# Designing a binder for a Streptomyces carboxymuconolactone decarboxylase

Which residue gives this site its character? A methionine on a target helix, with a leucine, a cysteine and an aspartate close by: a greasy patch with an acid at its edge. The target is carboxymuconolactone decarboxylase from an unclassified Streptomyces, and the sequence shown may be one domain of it. The binder is a minibinder of 65 residues. Structures and binding changes alike are computed predictions; no experiment has confirmed them.

Target sequence: MSARTAAAVALLKESPETLDGFLKLSAIFESTTLDPHSRETVVLTVAERHQCHLCVDMHEAKMAALGPAPDAERLAAVRTFTLRVLASSGAVSDEDLAAFAKAGYTRRNALEVVLGVGTYTLSTFANRLTRAA

Starting binder sequence: DEEEDEEDDLLIEYLLMTLEFYAEAMASPSVSRPARRDAARQYRQTRRALRTVRRRKRRRRRRAQ

The methionine is M58 of the target. In the starting model, four residues of binder helix 1 rest against it: L11, Y14, L15 and T18. Further along that helix, F21 reaches the target's L12, L19, F22 and L23. Binder helix 2 adds A49 against the target's A61 and K62, with D38 and Q42 near E30. Each mutant below is compared with the incumbent, the best design so far.

## M17->I

Problem: Is the M17->I mutant, altered on binder helix 1, worth synthesizing if the goal is a tighter predicted fit to the target?

Solution: Probably not; predicted binding looks unchanged, and the incumbent stays. M17 lies against the target's T5 and V9, while I17 keeps only T5. Elsewhere the model gains contacts, including E24 against K13 and a hydrogen bond from S32 to D20. One greasy side chain replaces another, so the small losses and gains may simply offset each other.

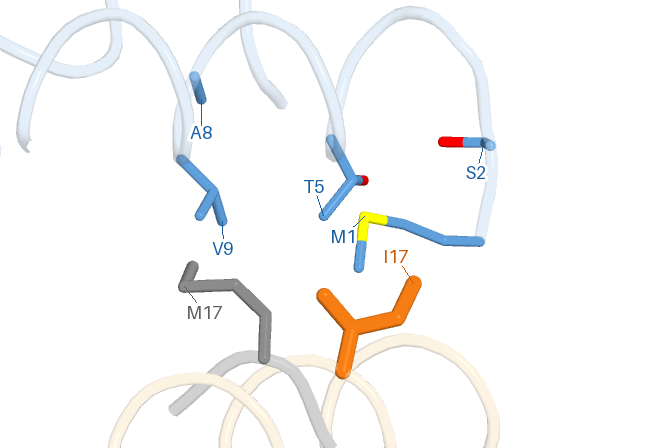
Close-up of M17->I near the target's M1, T5 and V9, with the old side chain gray, the new one orange and the target's residues blue. In every panel, a dashed line is a polar contact in that particular model; the text goes by what most predictions agree on, which may be fewer bonds.

## L15->E

Problem: Would L15->E, in the middle of binder helix 1, help or hurt the predicted interaction with the target?

Solution: Hurt, according to the prediction, so the incumbent stays. L15 sits against the target's M58. The model offers no reliable placement for E15, so its new contacts are unknown. The likely reason is polarity: a charged side chain is a poor partner for greasy M58.

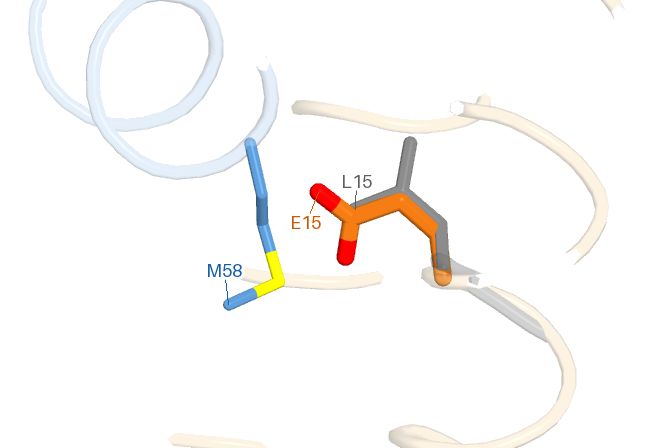
Close-up of L15->E beside the target's M58, with the mutant laid onto the earlier design's pose.

## L15->D and V53->I

Problem: Does pairing L15->D on helix 1 with V53->I on helix 2 cost the binder anything in predicted binding?

Solution: Yes, binding is predicted to be lost, and the incumbent stays. L15 rests on the target's M58, whereas V53 only grazes A61. Neither new side chain is placed with confidence. A charge facing M58 is again a plausible cause, but the two replacements come together, so the loss cannot be pinned on D15 alone.

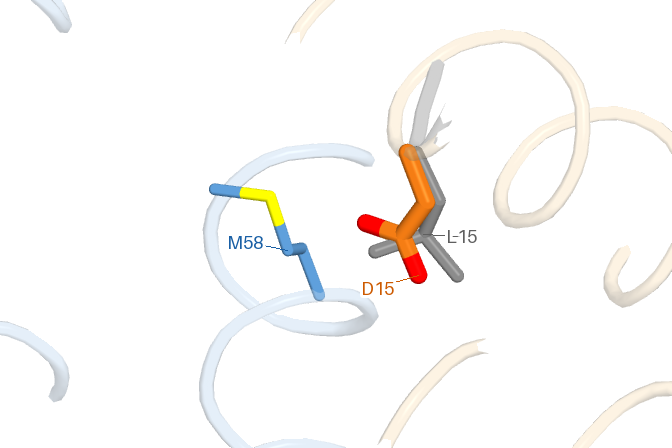
Close-up of L15->D beside the target's M58, with the mutant laid onto the earlier design's pose.

## E24->K and A25->E

Problem: What happens to predicted binding when the binder carries E24->K and A25->E, neighbors on helix 1?

Solution: Binding probably deteriorates, and the incumbent stays. E24 lightly touches the target's K13, and A25 lies against L23. The model does not settle where K24 or E25 goes. Charge offers a reason: K24 would bring a positive group toward positive K13, and E25 a negative one toward greasy L23. Which matters more is not separated here.

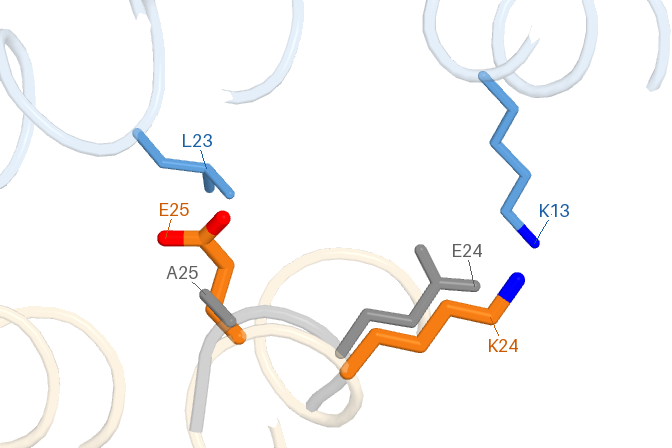
Close-up of E24->K and A25->E near the target's K13 and L23, with the mutant laid onto the earlier design's pose.

## E13->Y and L15->H

Problem: Weaker or stronger, by prediction: the binder with E13->Y and L15->H, both on helix 1?

Solution: Weaker, the prediction says; the incumbent stays. The E13 side chain hydrogen-bonds to the backbone of the target's S2 and rests on M1, while L15 covers M58. Neither replacement has a trustworthy pose. The mutant may give up a polar contact at one position and a greasy one at the other, though their shares remain unknown.

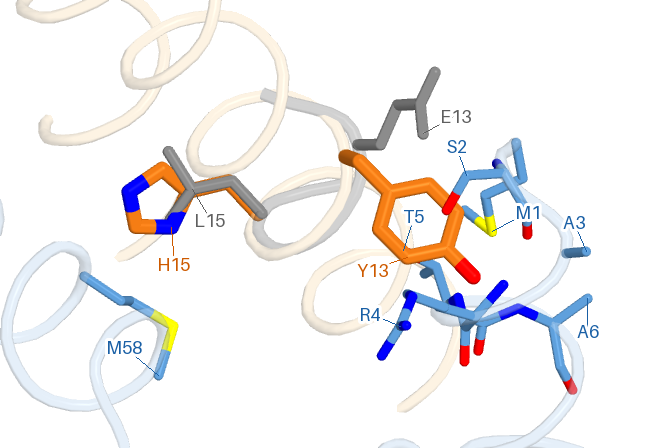
Close-up of E13->Y and L15->H near the target's M1, S2, T5 and M58, with the mutant laid onto the earlier design's pose.

## M17->A

Problem: Does M17->A, a cut to a much smaller side chain on helix 1, hurt the binder's predicted binding?

Solution: No, it is predicted to help, and this mutant becomes the incumbent. M17 touches the target's T5 and V9; A17 keeps T5 only. Meanwhile F21 of the binder now reaches V9, and Q42 hydrogen-bonds to K62. A smaller side chain may leave room for a better fit along the helix.

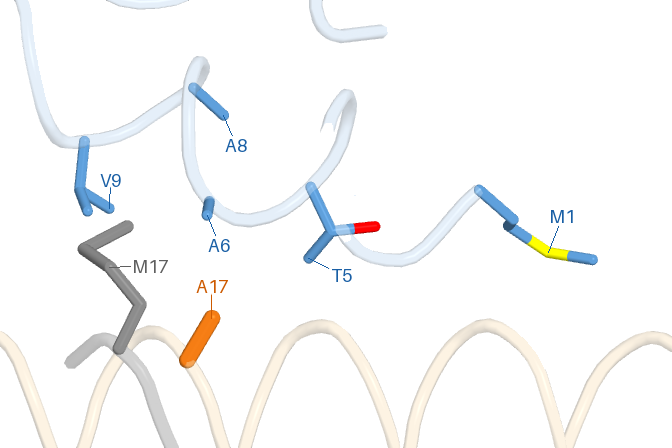
Close-up of M17->A near the target's M1, T5 and V9.

## L11->K

Problem: Is the L11->K mutant, altered near the start of helix 1, worth synthesizing if the goal is stronger predicted binding?

Solution: No, it probably binds far worse, and the incumbent stays. L11 nestles against the target's D57 and M58. K11 has no dependable position in the model. A positive charge might be expected to suit D57, but any such benefit evidently does not make up for losing the greasy leucine.

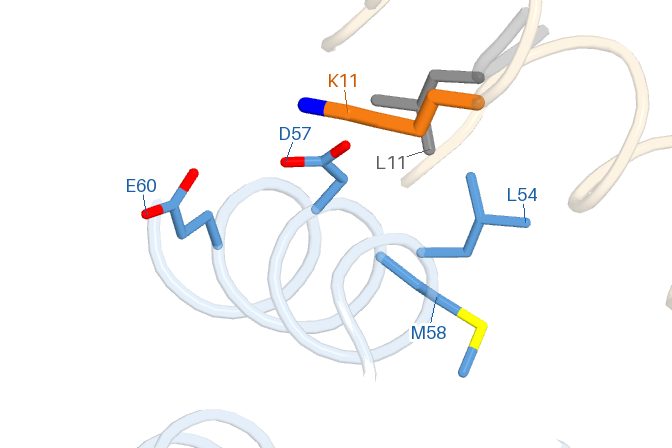
Close-up of L11->K near the target's L54, D57, M58 and E60.

## A49->G

Problem: Would A49->G, on binder helix 2, help or hurt the predicted interaction with the target?

Solution: Hurt, and by a large margin in the prediction; the incumbent stays. A49 fits against the target's A61 and K62, and G49 cannot be placed reliably. Glycine lacks alanine's methyl group, so that small contact is probably lost. The size of the drop is more than the listed contacts explain.

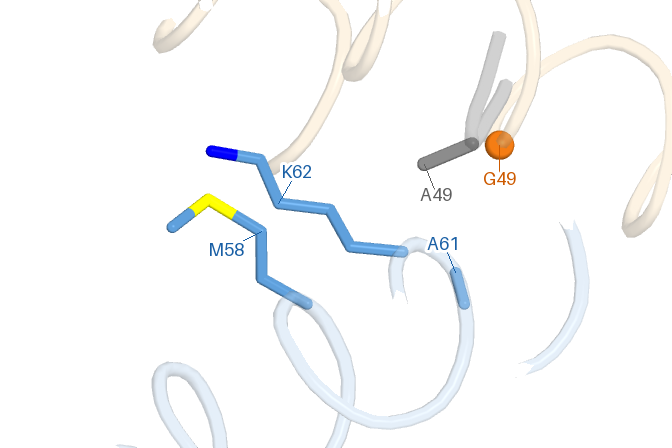
Close-up of A49->G near the target's M58, A61 and K62.

## E7->R

Problem: Does E7->R, a charge reversal near the start of helix 1, cost the binder anything in predicted binding?

Solution: No, predicted binding improves, and this mutant becomes the incumbent. E7 has no steady contact with the target, while R7 just reaches D57. The hydrogen bond from Q42 to K62 disappears. Opposite charges offer a modest reason: arginine should sit more comfortably near an aspartate than glutamate does.

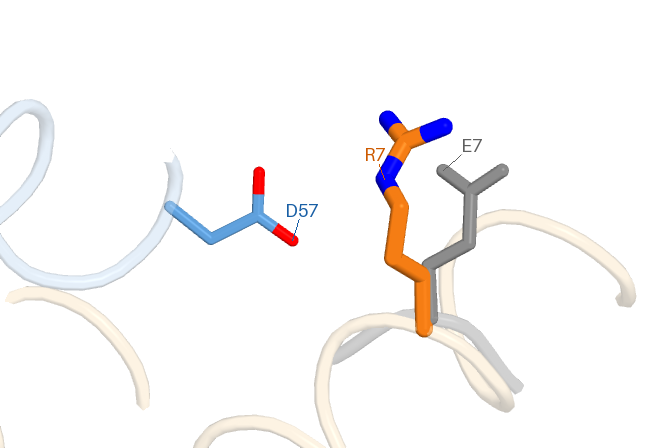
Close-up of E7->R beside the target's D57.

## Y14->F

Problem: What happens to predicted binding when the binder carries Y14->F, the loss of one hydroxyl on helix 1?

Solution: Binding probably stays level, so the incumbent stays. Y14 touches the target's T5, L54 and M58 and hydrogen-bonds to N127. F14 gives up that bond but lies against L54, C55, M58 and A133. E13 also loses its contacts with M1 and S2. More greasy contact may roughly balance the lost polar ones.

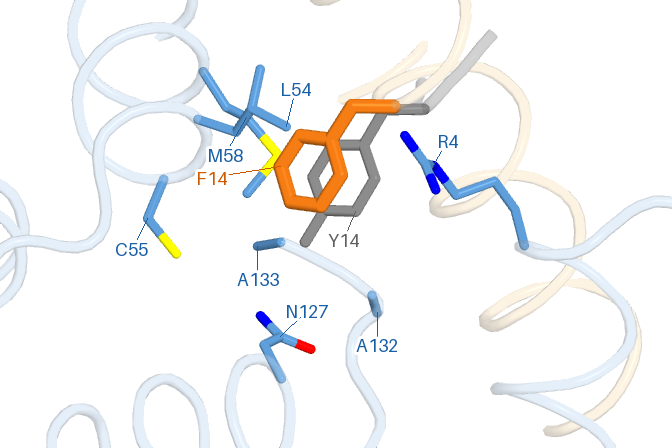
Close-up of Y14->F near the target's L54, C55, M58, N127 and A133.

## L11->N and S32->H

Problem: Weaker or stronger, by prediction: the binder with L11->N on helix 1 and S32->H in the loop?

Solution: Weaker, the model suggests, and the incumbent stays. L11 rests on the target's D57 and M58, but N11 meets A61 instead. H32 keeps both hydrogen bonds of S32 to D20 and adds contact with it. The whole pose shifts: Y14 trades its bond to N127 for one to D57, and E13 loses M1 and S2. Polar N11 may fit the greasy patch poorly, but the pairing leaves this uncertain.

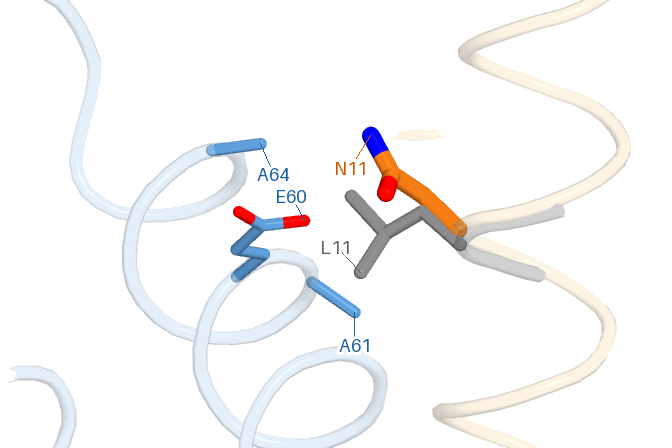
Close-up of L11->N near the target's E60, A61 and A64, with the old binder laid onto the new pose.

## T52->I

Problem: Does T52->I, on binder helix 2, hurt the binder's predicted binding?

Solution: No, it is expected to help, and this mutant becomes the incumbent. T52 skims the target's A61, A64 and A65; I52 settles more firmly on A65. The binder's A39 also gains contact with L23. The likely reason is that a greasier side chain suits a surface made of alanines.

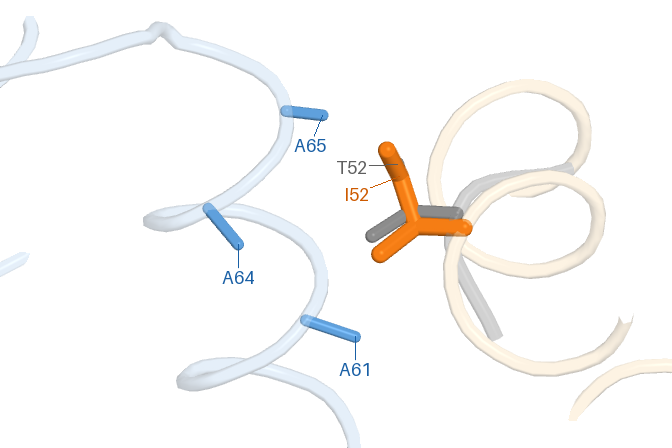
Close-up of T52->I near the target's A61, A64 and A65.

## A17->W

Problem: Is the A17->W mutant, with a very large side chain at this helix 1 position, worth synthesizing if the goal is better predicted binding?

Solution: No, it probably binds far worse, and the incumbent stays. A17 touches the target's M1 and T5, and W17 adds V9. Yet S32 loses its hydrogen bonds to D20, and A35 loses L23. The bulk of tryptophan may force adjustments elsewhere that cost more than its extra contact returns.

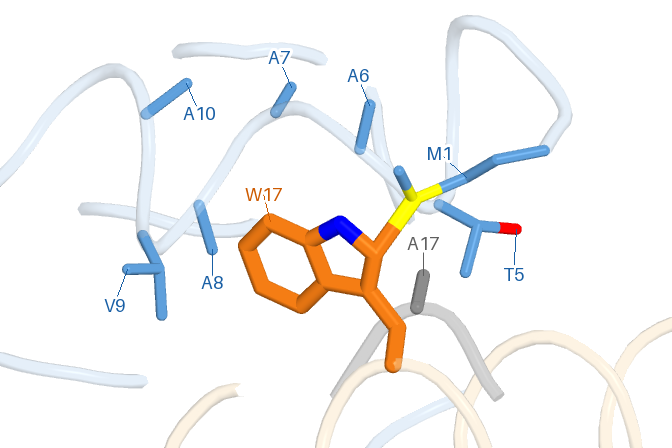
Close-up of A17->W near the target's M1, T5 and V9.

## L11->I

Problem: Would L11->I, one greasy residue for another on helix 1, help or hurt the predicted interaction?

Solution: Hurt, and badly, in the prediction; the incumbent stays. L11 lies on the target's D57 and M58, while the pose of I11 is too uncertain to read. Leucine and isoleucine match in size and greasiness, so the difference probably lies in side-chain shape. The contacts do not show how.

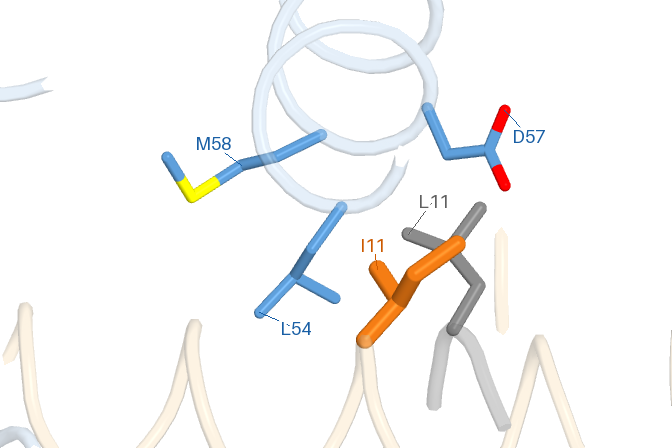
Close-up of L11->I near the target's L54, D57 and M58.

## L10->E and T18->H

Problem: Does combining L10->E with T18->H, both on helix 1, cost anything in predicted binding to the target?

Solution: No, the pair is predicted to gain binding, and this mutant becomes the incumbent. L10 and T18 make only passing contact with the target's L54 and M58 respectively. E10 and H18 each press more closely on the same partner. The fuller contact is a plausible reason, but the credit cannot be divided between the two.

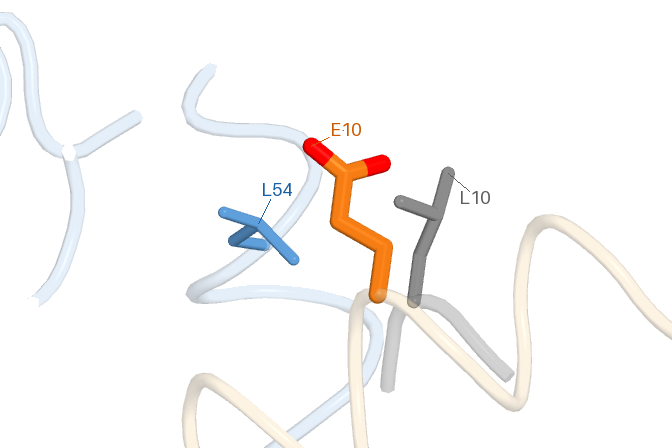
Close-up of L10->E beside the target's L54.

## A25->E and R48->G

Problem: What happens to predicted binding when the binder carries A25->E on helix 1 and R48->G on helix 2?

Solution: Binding probably deteriorates, and the incumbent stays. A25 brushes the target's L23; E25 brushes L19 and L23. R48 and G48 both make slight contact with A65. Elsewhere, E13 loses M1, F21 loses L12, and the backbone of S32 loses its hydrogen bond to D20. An acid beside two leucines is a likely handicap, though R48->G may contribute.

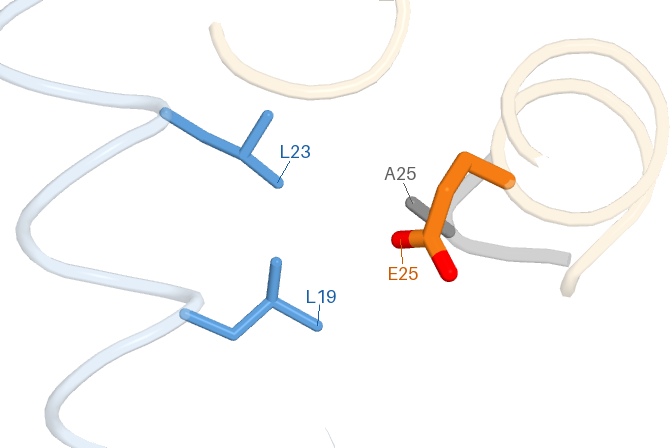
Close-up of A25->E near the target's L19 and L23.

## Y14->F and L15->M

Problem: Weaker or stronger, by prediction: the binder with Y14->F and L15->M, side by side on helix 1?

Solution: Stronger, the prediction says, and this mutant becomes the incumbent. Y14 touches the target's L54 and M58 and bonds to N127. F14 loses that bond but spreads over L54, C55, M58, N127, A132 and A133. M15 holds on to M58, as L15 does. Broader greasy contact may explain the gain, but Y14->F alone leaves an earlier incumbent level, so the share due to each replacement is open.

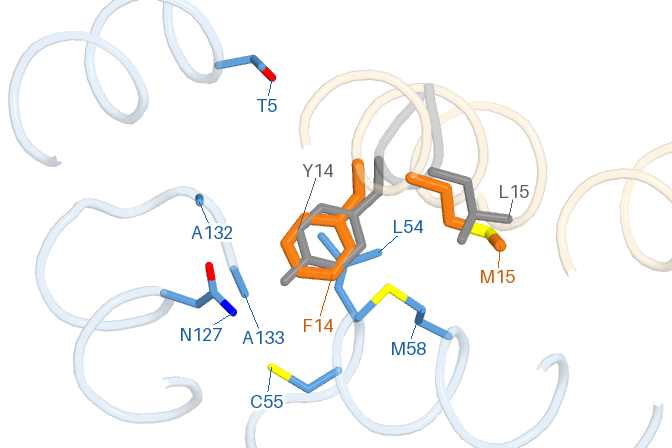
Close-up of Y14->F and L15->M near the target's L54, C55, M58, N127 and A133.

## The final design

The last incumbent is the overall best, and it is predicted to bind far better than the starting design.

Final binder sequence: DEEEDERDDELIEFMLAHLEFYAEAMASPSVSRPARRDAARQYRQTRRALRIVRRRKRRRRRRAQ

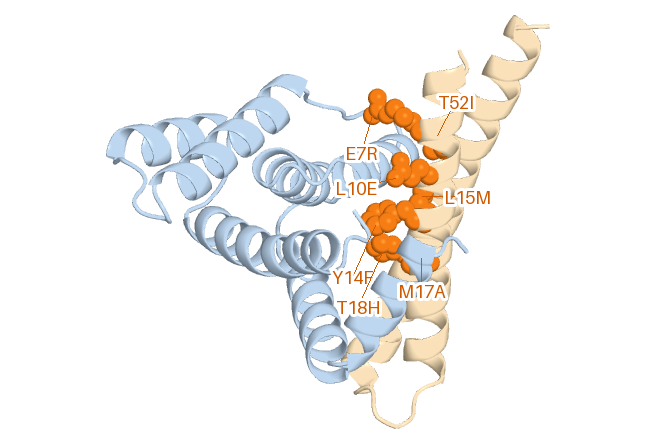
The whole final complex, with the target pale blue, the binder pale orange and the side chains that differ from the start shown as orange spheres.

## What this target wants from a binder

What do the predictions favor? Above all, a greasy face on binder helix 1 against the target's L54 and M58. Position 11 wants leucine: K and I are far worse there, and N also loses, though alongside S32->H. Position 15 wants a greasy side chain, L or M; E fails alone, and D and H fail in pairs. Position 14 accepts Y or F, with F in the final design.

Position 17 favors small alanine over M, and W is best avoided. On helix 2, A49 should stay rather than become glycine, and I52 suits the alanine surface near A65.

Charge belongs at the rim. In the final model, R7 pairs with the target's D57, E24 with K13, and R41 with E30. E13 hydrogen-bonds to S2 and T5, and S32 to D20. Acid at position 25, facing L23, is best avoided, although both tests of it include a second replacement. E10 and H18 are favored as a pair, and neither is tested alone.